# Substitutions in a minibinder against ATP-NAD kinase

The target was ATP-NAD kinase from Halobacteriales.

Target sequence: MAGEAVVTVVGERADAAADAVAAAGGVPLDGEDAVRRASSSEADLAVAAGAGADLNAAVADATAGRFREAIRPVLAVSVDGDPPVRAAFDVTLVTTEPARISEYALRTPDRRVAAFRADGVVVATPAGSREYANDAGGPILDPSTGVVVATPIAPFVTDADDWVLPERDLTLSVERNEGDVSLIVDGRDEGRVPHHAAIDVSRTGDLRLAVVDDSREVYRTRRPP

Starting binder sequence: SADEYIRRIKVRRRPSGRGSEDYARPRPAFKVFIKFRKRFRQFQRRVDADPENGEAFYDELVREVERLIRENGLEDEFDIEFAD

All structures and binding changes were predicted computationally rather than measured.

## Design 1: F30Y

The binder's Phe30, which rested against target Tyr132 and Ile184 from the second helix, became tyrosine. In the model, F30Y appeared to leave binding no better or worse, and the starting sequence remained the incumbent. Tyrosine kept both contacts, suggesting that its hydroxyl added little.

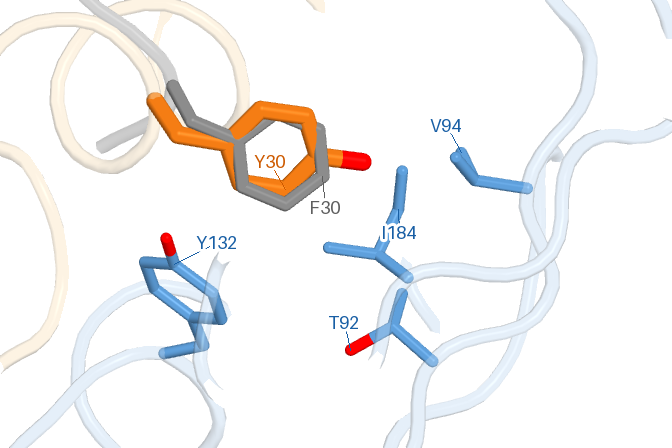
F30Y, with the old side chain in gray, the new in orange, and target Thr92, Val94, Tyr132 and Ile184 in blue. Only one of the repeated predictions is pictured each time, with dashes for its possible hydrogen bonds; the text follows the consensus of the predictions, so the two can differ.

## Design 2: R41Y and Q44M

Two second-helix residues were replaced. Arg41 had formed a salt bridge with target Asp119, touched Ile101 and hydrogen-bonded to the Ala154 backbone; Gln44 had grazed target Ala99. The resulting sequence was predicted to bind far more loosely. No reliable pose emerged, although losing the charge pair was a plausible cause.

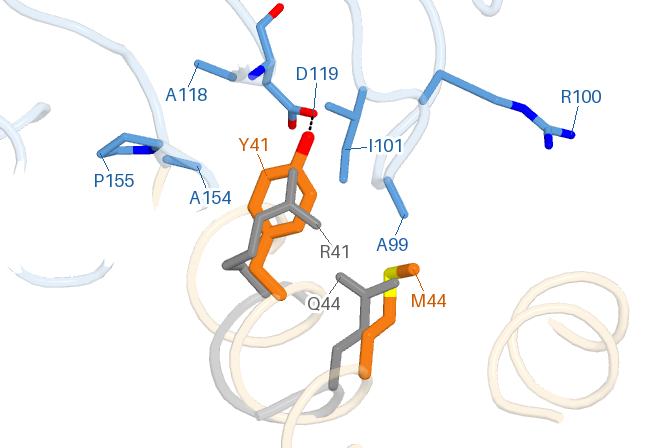
R41Y and Q44M near target Ala99, Ile101, Asp119 and Ala154.

## Design 3: R27H and I34K

These substitutions replaced binder Arg27, whose backbone hydrogen-bonded to target Tyr132, and binder Ile34, which lay against target Asp135, Ala136 and Ile153. Following the change, the complex showed severely impaired predicted binding. The binder could not be placed confidently. Burying lysine's charge may have been costly, but neither substitution was tested alone.

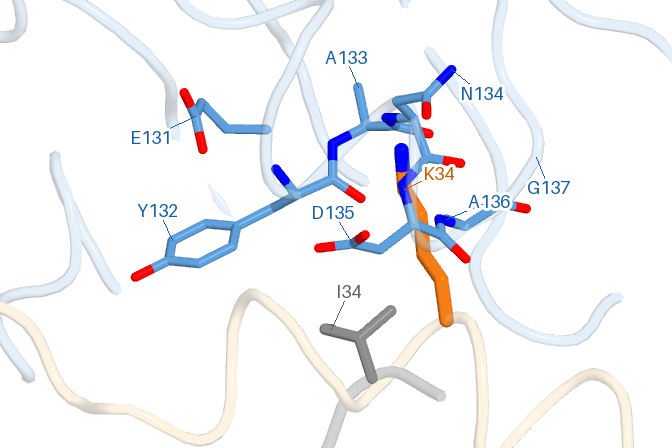
I34K laid onto the incumbent's pose, near target Tyr132, Asp135 and Ala136.

## Design 4: I6E

Ile6, in the binder's first helix, touched target Ala99 and was changed to glutamate. The substitution appeared to worsen modelled binding. Glu6 still reached Ala99, but binder Arg37 lost contacts with target Glu97 and Ile153, and binder Phe40 left target Pro98. A carboxylate probably suited this nonpolar spot poorly.

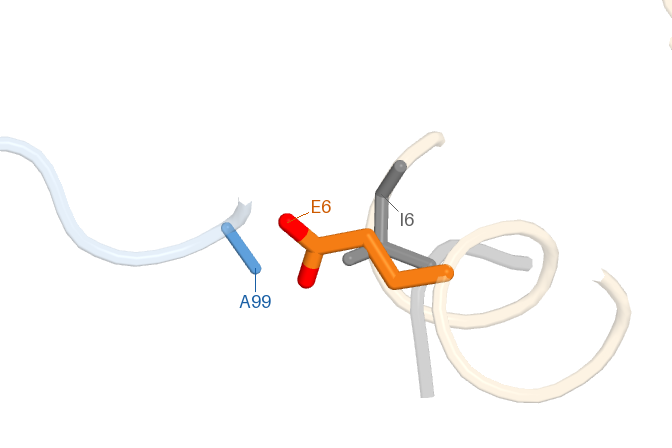
I6E beside target Ala99.

## Design 5: P26E

Glutamate replaced Pro26, which sat early in the binder's second helix against target Glu131. This sequence was predicted to bind more tightly and became the incumbent. The pose shifted: Glu26 only brushed target Gly187 and Asp189, but binder Arg27 gained a salt bridge to target Glu131, and binder Phe30 reached target Thr92 and Val94. Removing a rigid proline may have let the helix settle better.

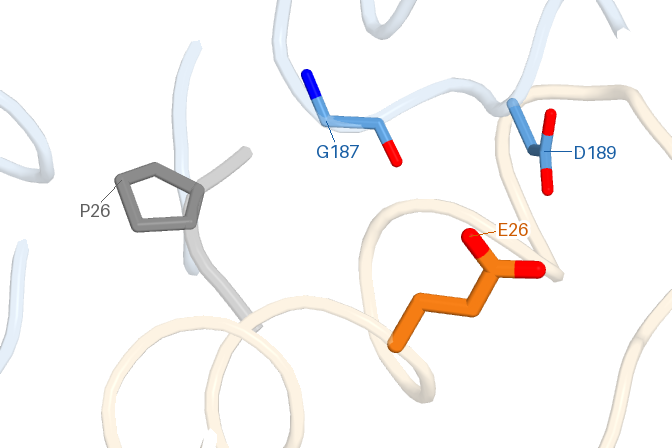
P26E near target Gly187 and Asp189, with the old binder laid onto the new pose.

## Design 6: R41T

Binder Arg41, the partner of target Ile101, Asp119 and Ala154, was shortened to threonine. Following R41T, computed binding was greatly impaired. Thr41 scarcely reached target Ala154 and Pro155, and both the salt bridge and the backbone hydrogen bond disappeared. The site apparently needed arginine's length and charged, hydrogen-bonding tip.

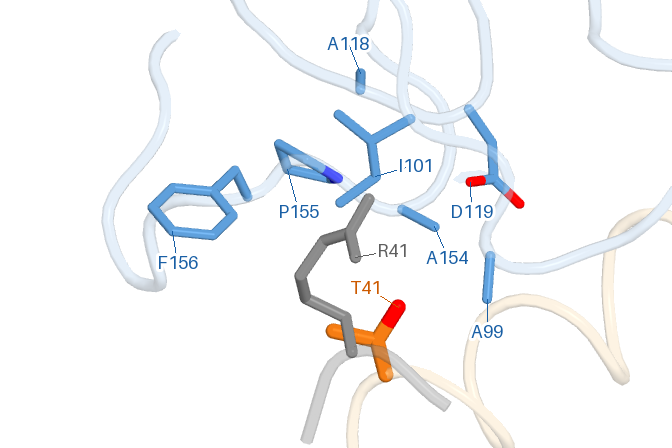
R41T among target Ile101, Asp119, Ala154 and Pro155.

## Design 7: R37H and K38I

Two basic residues midway along the second helix were replaced. Arg37 had paired with target Asp119 and hydrogen-bonded to Thr95 and Glu97; Lys38 had bonded to the target's Asp135 backbone and touched Ala136. In the model, the pair improved binding, and both were carried forward.

His37 hydrogen-bonded to Asp119 and the Thr95 backbone, retaining arginine's packing against target Val94, Pro98 and Ile153, while Ile38 made only glancing contacts. A compact polar ring may have fitted this partly nonpolar site well, although the credit could not be divided.

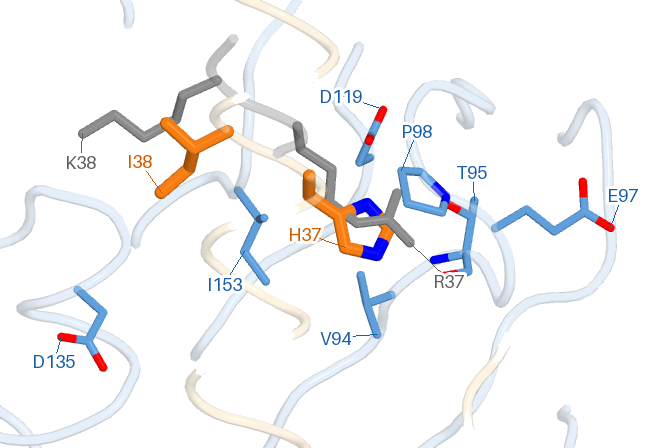
R37H and K38I with target Val94, Thr95, Pro98, Asp119 and Asp135.

## Design 8: F30M

Binder Phe30, now against target Thr92, Val94, Tyr132 and Ile184, became methionine. The sequence bound with about the same predicted tightness, so the incumbent stood. Met30 kept only Tyr132 and Ile184, suggesting that these were the contacts that mattered.

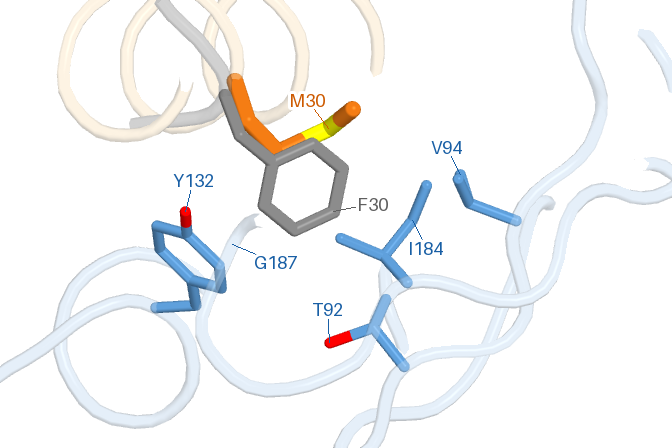
F30M with target Thr92, Val94, Tyr132 and Ile184.

## Design 9: E26Y and I34F

Aromatic residues replaced binder Glu26 and Ile34. In the incumbent, the former paired with target Arg188 and bonded to the Asp189 backbone, while the latter touched target Tyr132. The complex then showed impaired predicted binding. Tyr26 exchanged the salt bridge for a hydrogen bond, Phe34 met target Tyr132 and Ile153, and binder Arg27 lost its backbone bond to Tyr132. Either lost charge or added bulk could have been responsible.

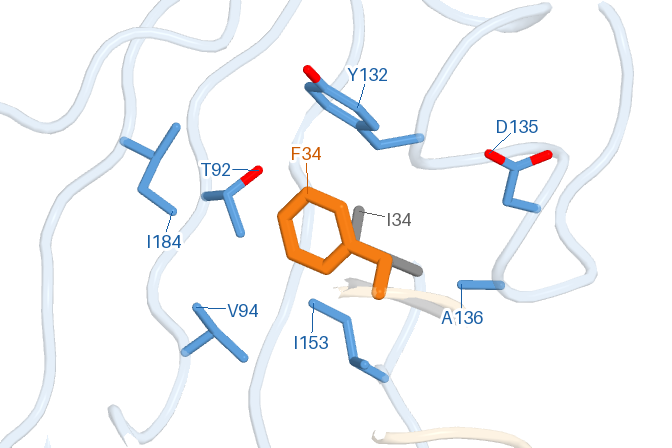
I34F among target Tyr132, Asp135, Ala136 and Ile153.

## Design 10: G17I, S20D and F36R

This design altered binder loop residues Gly17 and Ser20, neither in steady contact with the target, and helical Phe36, which grazed target Pro98. The substitutions appeared to leave modelled binding far worse. With no dependable pose, contacts could not explain the result; a strained loop or a charge beside Pro98 were both possibilities.

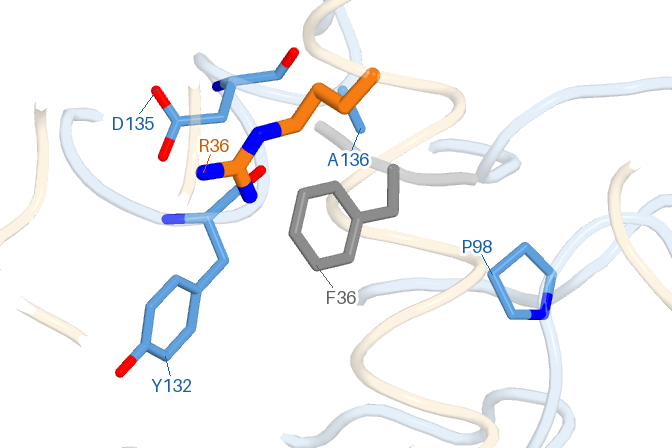
F36R laid onto the incumbent's pose, with target Pro98, Tyr132, Asp135 and Ala136.

## Design 11: Y23E, P28A and F36I

Three second-helix residues changed. Tyr23 had touched target Arg188 and bonded to the Asp186 backbone, Pro28 had no lasting target contact, and Phe36 had skimmed target Pro98. The new sequence was predicted to bind more tightly and became the incumbent.

Binder Ile36 and Val11 now both rested on Pro98, whereas Glu23 hardly reached Arg188 and Ala28 stayed off the interface. Closer packing or a helix relieved of proline might explain the gain, but no substitution was isolated.

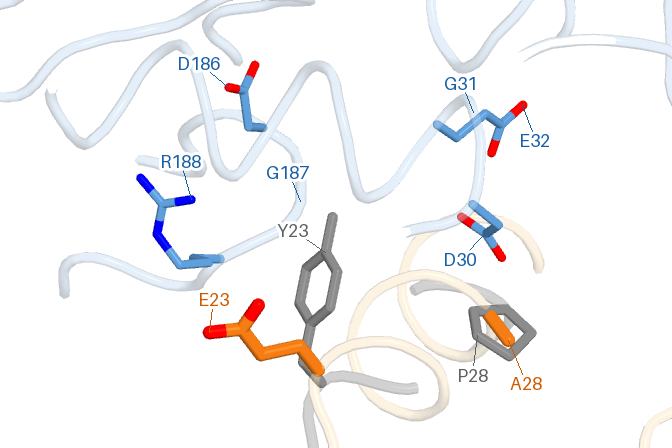
Y23E and P28A with target Asp186, Gly187 and Arg188.

## Design 12: K10R and F33N

The substitutions replaced Lys10, on the binder's first strand near the like-charged target Arg100, and binder Phe33, which covered target Thr96 and Pro98. Following them, computed binding was impaired. Arg10 gained a salt bridge to target Glu97, but Asn33 made no steady contact. The lost aromatic packing probably outweighed the new charge pair.

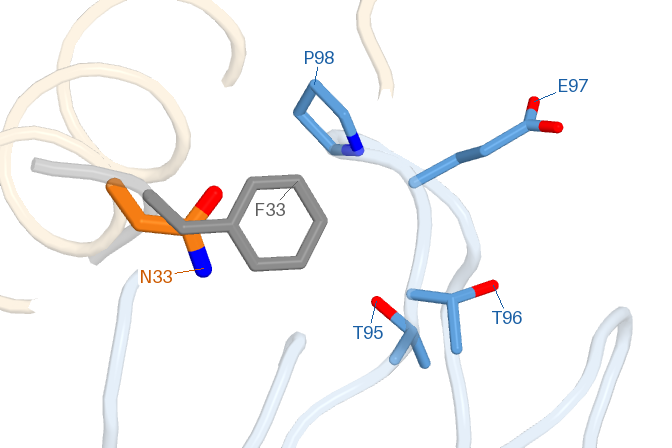
F33N beside target Thr95, Thr96, Glu97 and Pro98.

## Design 13: E26S, F33N and R41F

This design replaced binder Glu26, Phe33 and Arg41, whose target partners included Arg188, Pro98 and Asp119, respectively. In the model, it appeared far worse at binding. Ser26 and Asn33 made only faint contacts, and Phe41 lay against target Ala154 and Pro155 without arginine's polar bonds. The large loss matched the other Arg41 replacements, although all three substitutions may have contributed.

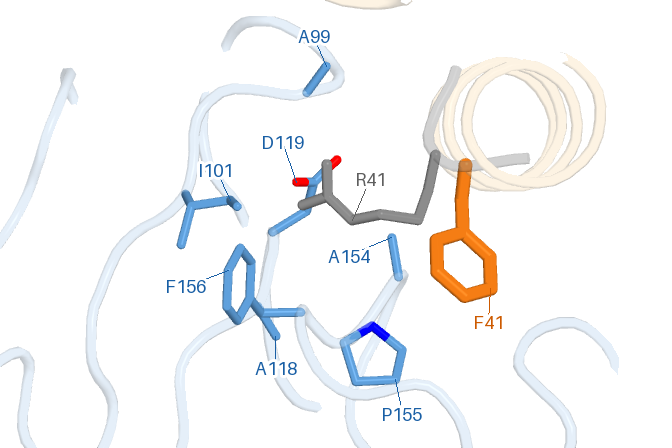
R41F among target Ile101, Asp119, Ala154 and Pro155.

## Design 14: F30I, K35R and I36M

Binder Phe30, on the target patch around Tyr132, changed together with Lys35 and Ile36, which respectively grazed target Asp135 and rested on target Pro98. Predicted binding was about as tight as before, and the incumbent was kept. Ile30 held target Tyr132 and Ile184, Arg35 had no stable partner, and Met36 only brushed Pro98. These conservative changes seemingly preserved enough packing.

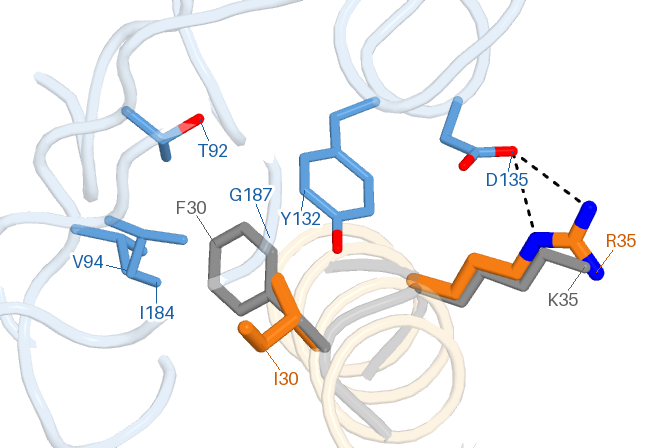
F30I and K35R with target Tyr132, Asp135 and Ile184.

## Design 15: E26Y, F30L and I34F

The pair from design 9 returned alongside F30L. In the binder, Glu26 had contacted target Arg188 and Asp189, Phe30 the target's Tyr132 patch, and Ile34 target Tyr132, Asp135 and Ile153. The complex showed impaired predicted binding. Tyr26 met target Gly187, Leu30 kept target Tyr132 and Ile184, and Phe34 extended to target Thr92 and Val94. Binder Arg27 again lost its backbone bond, pointing to the aromatic pair more than to leucine.

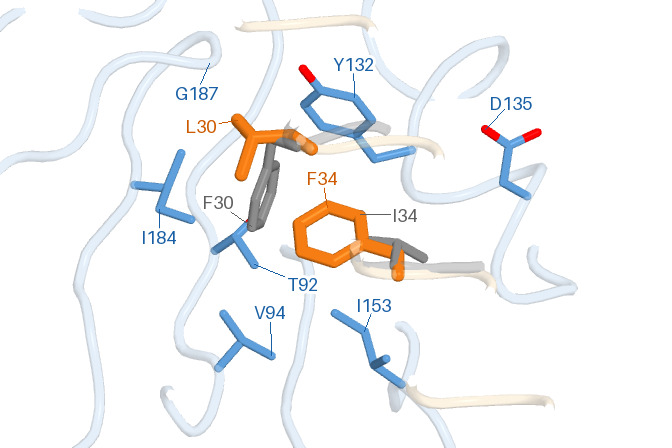
I34F and F30L with target Thr92, Val94, Tyr132, Ile153 and Ile184.

## Design 16: I36W

Tryptophan replaced binder Ile36, which lay on target Pro98. In the model, I36W appeared to weaken binding. Trp36 still touched Pro98, but binder Val11 and Phe33 no longer did, suggesting that the large ring crowded out its neighbours.

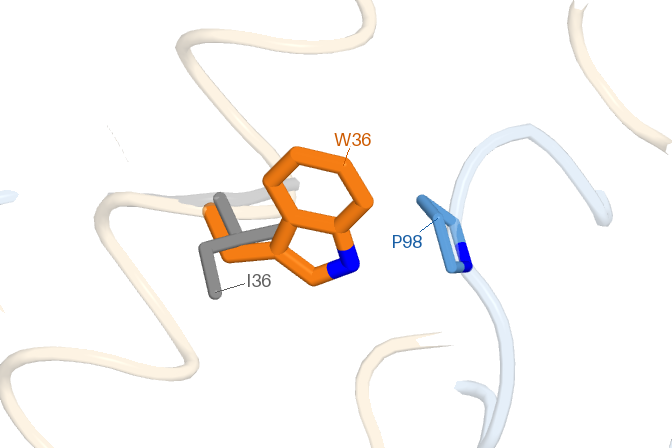
I36W beside target Pro98.

## Design 17: F30Y

Tyrosine again replaced binder Phe30, now in contact with target Thr92, Val94, Tyr132 and Ile184. The sequence was predicted to bind about as tightly, leaving the incumbent in place. Tyr30 hydrogen-bonded to target Asp189 but gave up Thr92 and Val94; the retained packing on Tyr132 and Ile184 again seemed sufficient.

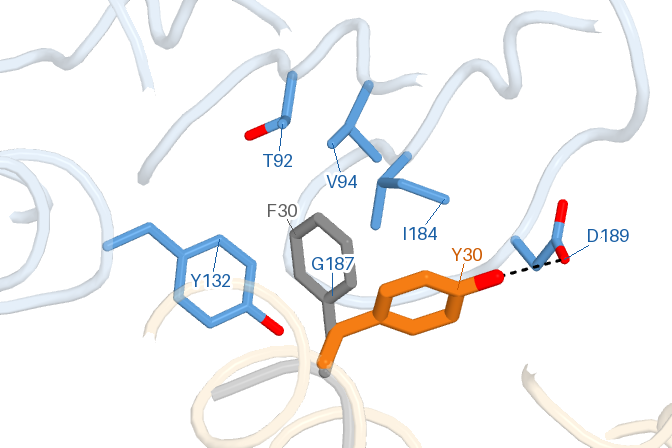
F30Y with target Tyr132, Ile184 and Asp189.

## Y23E, P26E, P28A, F36I, R37H and K38I together

Design 11 was the best overall, with a confidently modelled interface and far better predicted binding than the start.

Final sequence: SADEYIRRIKVRRRPSGRGSEDEARERAAFKVFIKIHIRFRQFQRRVDADPENGEAFYDELVREVERLIRENGLEDEFDIEFAD

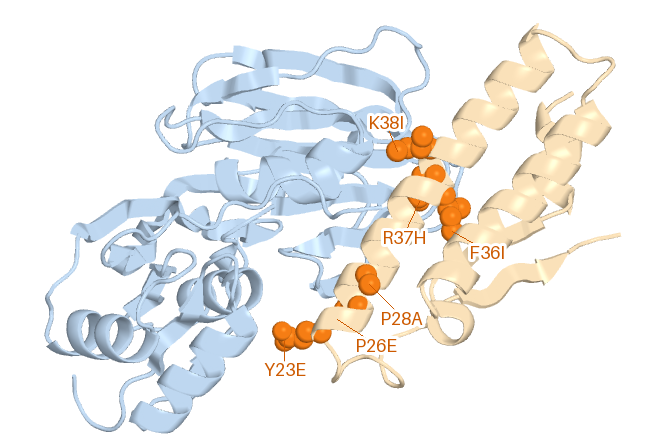
The final complex, with the target pale blue, the binder pale orange and side chains that differ from the start as orange spheres.

The predictions favored an interface carried by the binder's second helix. Arg41 was the clearest requirement, pairing with target Asp119 and bonding to the nearby backbone. Binder His37, introduced with Ile38, also engaged Asp119, and glutamate was preferred to proline at binder position 26.

Around these polar contacts, the predictions favored nonpolar binder side chains of suitable size: Phe33 and Ile36 on target Pro98, Ile6 on target Ala99, and Ile34 against target Tyr132 and Ile153. Position 30 tolerated several hydrophobic or aromatic residues that reached target Tyr132 and Ile184. The predictions disfavored replacing Arg41, glutamate at position 6 and tryptophan at 36. Less certainly, since they appeared only in combinations, asparagine at 33, tyrosine at 26, lysine or phenylalanine at 34, and arginine at 36 were also disfavored.